Reshaping an antibody against a helical patch of pyruvate kinase

A lysine ends the target chain, on a loop beside a helical surface that mixes charged and nonpolar side chains. The target is pyruvate kinase from Avibacterium, possibly just one domain of it, and the binder is an antibody Fv. Every structure and binding outcome here is computed, not measured.

Target sequence: MLAEIPEIAQEEDIATLSDLKIYIVGMKDKIDDPLVQDKIEQLEEEMVASKEPKILILLGEKESDQSKAKVYFGEACDAGSQEGCDKYRELNEKGVK

Starting antibody: VH: EVQLQESGAELMKPGASVKISCKATGYIFTYFYMEWIKQRPGHSLEWIGEIGPGDGKTYYNEKVKGKVTFTADASSNTAYMQLSSLTSEDSAVYYCARENSPLEYWGQGTTLTVSS VL: DIELTQSPATLSVTPGDSVSLSCRASQSFSGELHWYQQKSHESPRLLIKYASTLMSGIPSRFSGSGSGTDFTLSINSVETEDFGVYFCQQSVSLPYTFGGGTKLDIK

Numbering runs sequentially along each chain. Antibody residues are marked VH or VL, and unmarked residues belong to the target. Each round alters the template, meaning the best design so far.

1. What happens with VH R98Y, in CDR-H3? The swap is predicted to weaken binding greatly. VH Arg98 forms a salt bridge with Asp78, which a neutral tyrosine cannot reproduce. The variant has no reliable placement on the target, suggesting that this charge pair helps anchor the antibody.

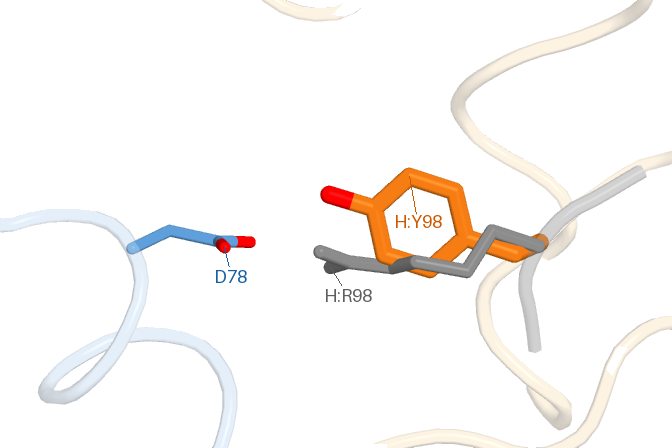
VH R98Y near Asp78, overlaid on the earlier pose, with the old side chain gray, the new one orange and the target's residues blue. The close-ups each come from a single predicted structure, whose polar contacts are dashed; a bond that most other predictions lack is treated as absent in the text.

2. How do VH Y31F, VH S101P and VL L94I fare together? Predicted binding weakens sharply. In the template, VH Tyr31 lies against Cys85 and Arg89, VH Ser101 grazes Val71, and VL Leu94 rests on Lys97. The swaps remove hydroxyls, stiffen CDR-H3 and move a side-chain branch, but with no trustworthy model of the complex, none can be singled out.

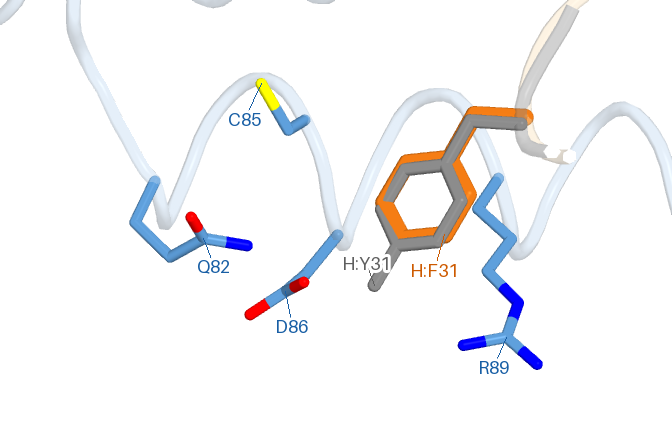
VH Y31F with Gln82, Cys85, Asp86 and Arg89.

3. Does VH I28L, an exchange of isomers in CDR-H1, matter? It is predicted to strengthen binding. The isoleucine only brushes Gln82, whereas leucine settles against Cys85, and VH Tyr31 gains a hydrogen bond to Gln82. Branching farther from the backbone probably lets leucine fit the nonpolar cysteine better. This swap enters the template.

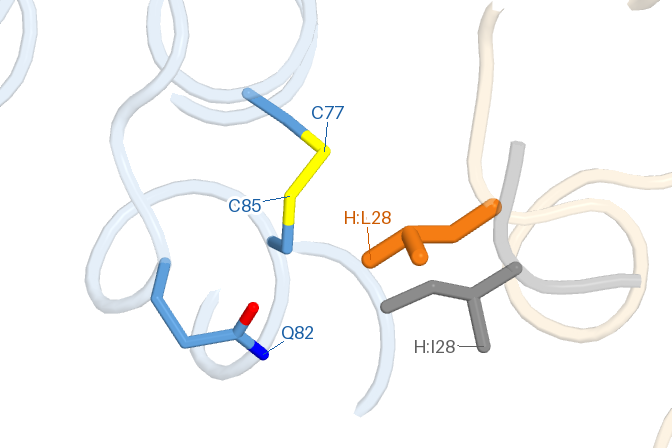
VH I28L with Cys77, Gln82 and Cys85.

4. What does VH Y33D do in the same loop? Predicted binding stays about level. The tyrosine leans on Asn92, while aspartate hydrogen-bonds to it and forms a salt bridge with Lys97. However, VH Tyr31 loses its bond to Gln82, and VH Glu99 loses its salt bridge to Lys70 and a hydrogen bond to Tyr88. Gains and losses appear to cancel, and the template keeps tyrosine.

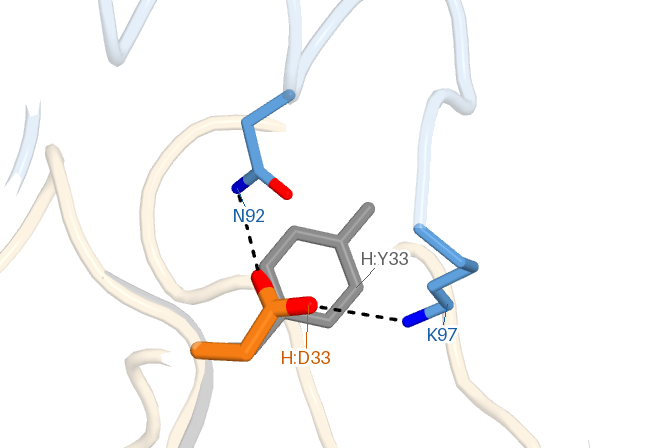
VH Y33D with Asn92 and Lys97.

5. What comes of VH E50W and VH G52E in CDR-H2, with VH Y105N in CDR-H3? The trio is predicted to strengthen binding. VH Glu50 pairs with the charge of Lys97, whereas tryptophan lays a broad ring against that residue. VH Tyr33 now touches the lysine too, and VH Glu35 takes over the salt bridge. VH position 52 has no lasting target contact before or after, and VH position 105 gives up a faint one with Asp78.

   Elsewhere, VH Asn100 gains a hydrogen bond to the Gly74 backbone, while VH Phe32 leaves Gly74 and VH Tyr31 releases Gln82. Enclosing the lysine's hydrocarbon stem while still pairing its charge may explain the gain, though no swap is tested alone. All three carry forward.

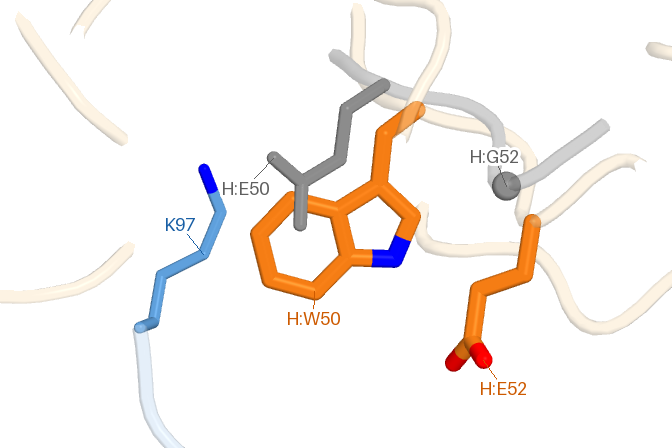
VH E50W and VH G52E with Lys97.

6. How does the design respond to VL G31D, in CDR-L1? Binding is expected to strengthen. Glycine makes no steady contact here, but aspartate reaches Lys68 and forms a salt bridge. That added charge pair is the likely source of the improvement, and the template adopts it.

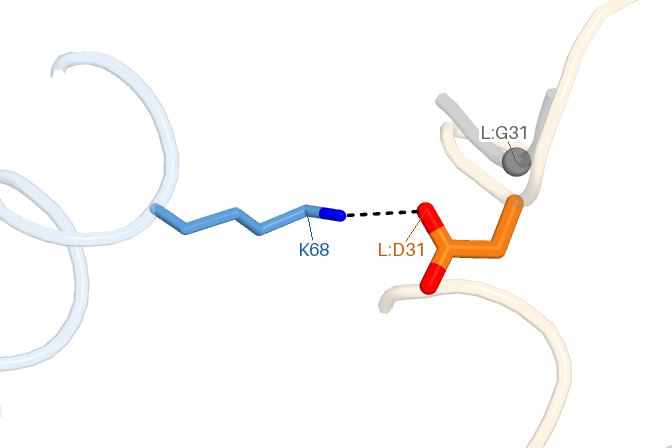
VL G31D with Lys68.

7. What follows from combining VH Y31D, VH Y33Q and VH W50Y? The prediction is much weaker binding. In the template, VH Tyr31 covers Cys85 and Arg89 and hydrogen-bonds to Asp86, VH Tyr33 meets Asn92 and Lys97, and VH Trp50 also lies against Lys97. The variant's position is too uncertain to read new contacts. Each swap shrinks or removes an aromatic surface, a plausible cost that cannot be divided among them.

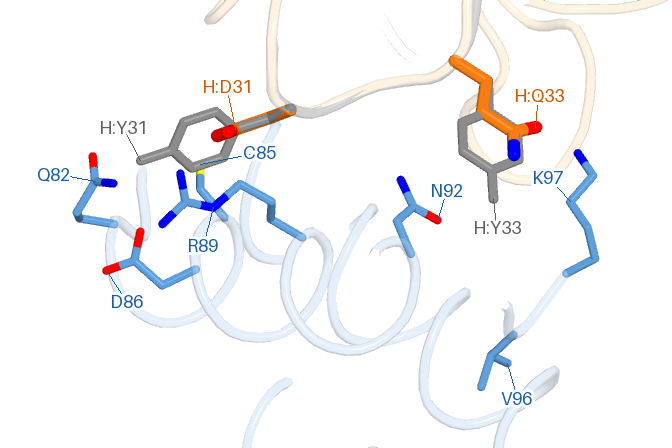
VH Y31D and VH Y33Q, overlaid on the earlier pose, with target residues including Cys85, Asp86, Arg89, Asn92 and Lys97.

8. What is the effect of VH N100Y, in CDR-H3? It is predicted to weaken binding severely. The asparagine sits close against Gly74, hydrogen-bonding to its backbone and to Asp78. Tyrosine contacts Gly74 and Glu75 but makes neither bond, and VL Tyr50 comes away from Val71. VH Tyr31 regains Gln82 and VH Glu104 no longer sits near the like-charged Asp78, but these benefits seem too small to replace the amide's bonds.

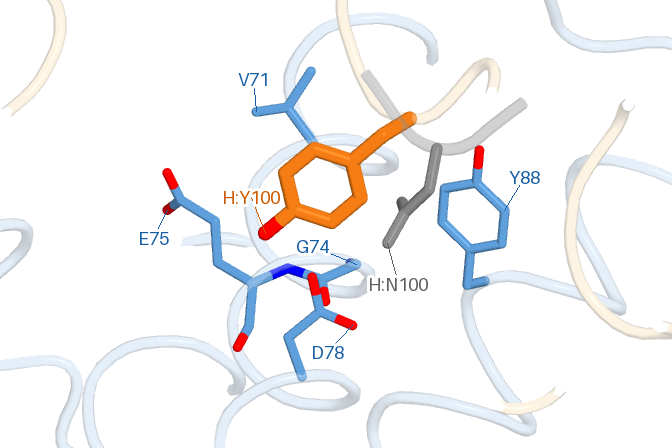
VH N100Y with Val71, Gly74, Glu75, Asp78 and Tyr88.

9. And next door, with VH S101R? Modelled binding becomes far weaker. Serine nestles against Val71, while arginine stretches across Lys70, Val71 and Lys97 and hydrogen-bonds to the Lys97 backbone. The extra contacts do not account for the result. One possible cost is a positive charge placed between lysines.

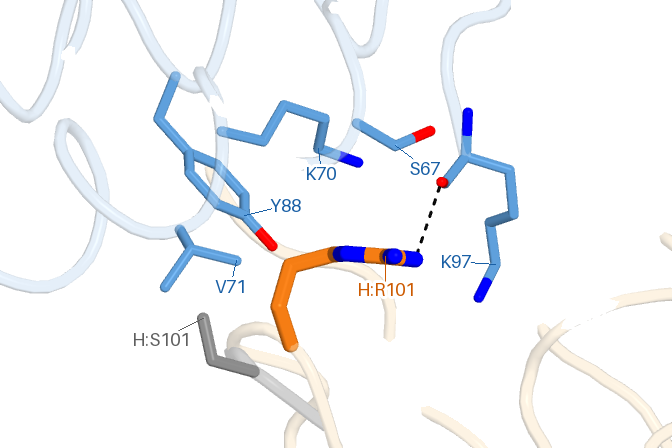
VH S101R with Ser67, Lys70, Val71, Tyr88 and Lys97.

10. Where do VH F32Y, VH E99L and VL L54R lead? Together they are predicted to weaken binding drastically. In the template, VH Phe32 fits against Cys77 and Tyr88, VH Glu99 hydrogen-bonds to Tyr88, and VL Leu54 in CDR-L2 has no regular partner on the target. No dependable arrangement emerges for the variant. Both VH swaps alter the surroundings of Tyr88, but this round cannot assign the cause.

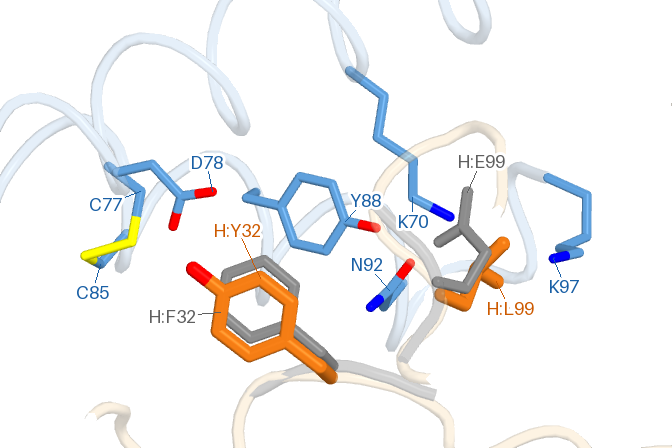
VH F32Y and VH E99L, overlaid on the earlier pose, with target residues including Lys70, Cys77 and Tyr88.

11. What does VH F32Y do alone? Again, predicted binding weakens greatly. Tyrosine adds only a hydroxyl to the ring that meets Cys77 and Tyr88, yet the complex can no longer be modelled with confidence. The spot may lack room or a partner for that polar group. This swap could suffice to explain round 10, though that does not clear its companions.

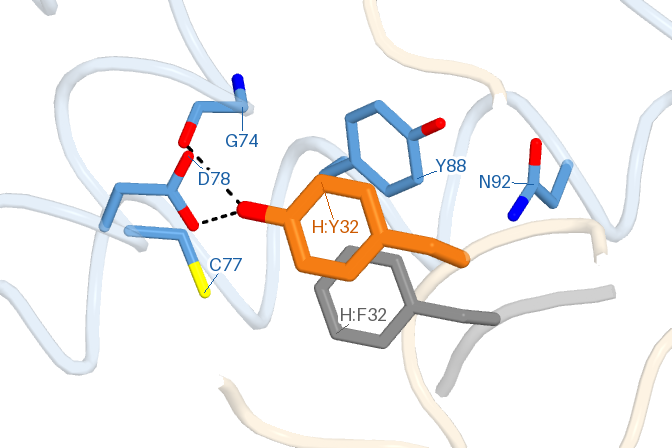
VH F32Y with Gly74, Cys77, Asp78, Tyr88 and Asn92.

12. How does VH Y33D behave on the present template? This time it is predicted to strengthen binding. Tyrosine's packing against Asn92 and Lys97 gives way to a hydrogen bond with the first and a salt bridge with the second. The only loss elsewhere is the backbone bond from VH Tyr31 to Asn92. Unlike in round 4, tryptophan has replaced VH Glu50, so aspartate may benefit from having that acid gone, although other positions also differ. The swap joins the template.

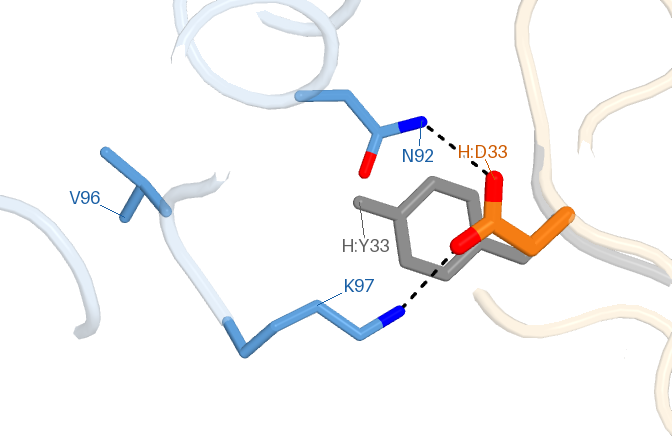
VH Y33D with Asn92, Val96 and Lys97.

13. What about VH Y31R, in CDR-H1? Binding is expected to weaken steeply. The tyrosine now rests on Cys85 and Arg89 while hydrogen-bonding to Asp86 and Arg89. Arginine yields no credible bound structure. It lacks the ring and could repel Arg89. The phenylalanine and aspartate variants also fared badly, consistent with a need for both ring and hydroxyl, but they carried other swaps.

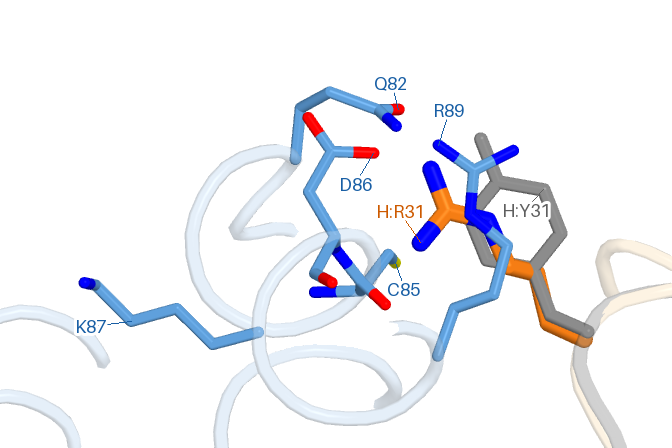
VH Y31R, overlaid on the earlier pose, with Gln82, Cys85, Asp86, Lys87 and Arg89.

14. How does VH N100T compare with the template? The swap is predicted to weaken binding. Threonine loses asparagine's bonds to Gly74 and Asp78 and merely skims Val71 and Tyr88, while VH Ser101 slips off Val71. Since bulky tyrosine also loses these bonds, the position seems to need the amide's particular reach and geometry.

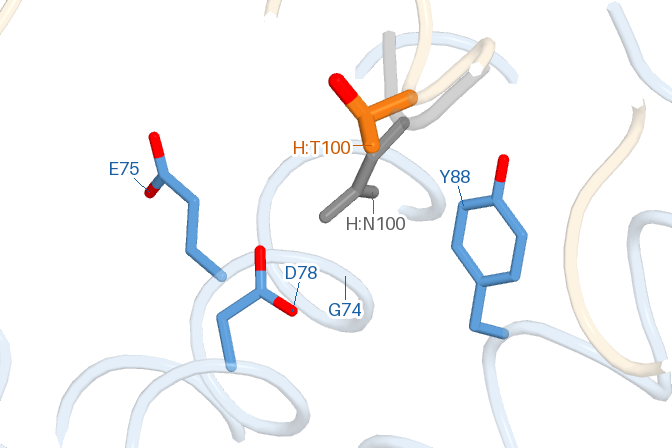
VH N100T with Gly74, Glu75, Asp78 and Tyr88.

15. What results from VH D33L, in CDR-H1? Predicted binding weakens by a wide margin. Aspartate engages both Asn92 and Lys97, whereas leucine keeps only a glancing touch on Asn92. It apparently supplies neither aspartate's polar bonds nor the broad packing tyrosine once offered.

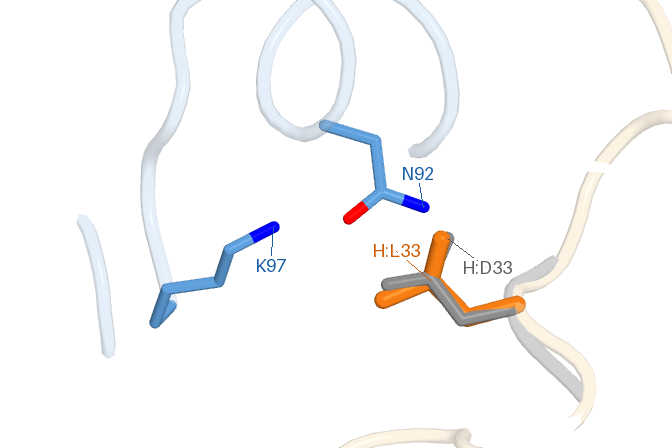
VH D33L with Asn92 and Lys97.

The best design is the template from round 12, carrying VH I28L, Y33D, E50W, G52E and Y105N, plus VL G31D. It is predicted to bind far more strongly than the start, with moderate confidence in the modelled interface.

Final antibody: VH: EVQLQESGAELMKPGASVKISCKATGYLFTYFDMEWIKQRPGHSLEWIGWIEPGDGKTYYNEKVKGKVTFTADASSNTAYMQLSSLTSEDSAVYYCARENSPLENWGQGTTLTVSS VL: DIELTQSPATLSVTPGDSVSLSCRASQSFSDELHWYQQKSHESPRLLIKYASTLMSGIPSRFSGSGSGTDFTLSINSVETEDFGVYFCQQSVSLPYTFGGGTKLDIK

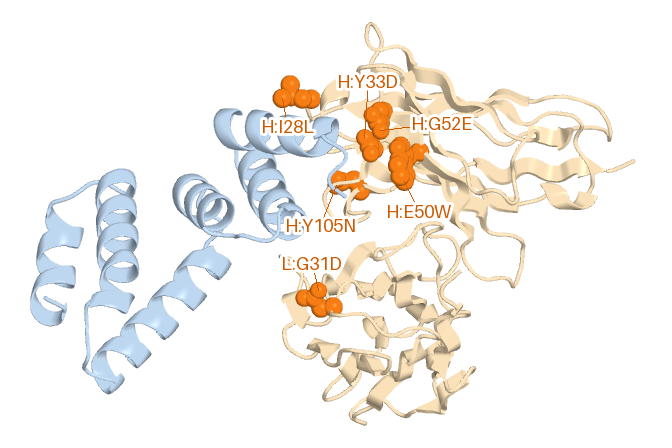
The whole final complex, with the target pale blue, the antibody pale orange and side chains that differ from the start as orange spheres.

What does this target want from a binder? The predictions favor matched charges: VH Arg98 for Asp78, VL Asp31 for Lys68, and VH Asp33 for Lys97, with VH Trp50 alongside. Along the helices they favor VH Leu28 against Cys85, VH Tyr31 over Cys85 and Arg89, VH Phe32 against Cys77 and Tyr88, and the amide of VH Asn100 between Gly74 and Asp78. They disfavor arginine at VH 31 or 101, an added hydroxyl at VH 32, leucine at VH 33, and replacements that give up the polar bonds of VH 98 or 100.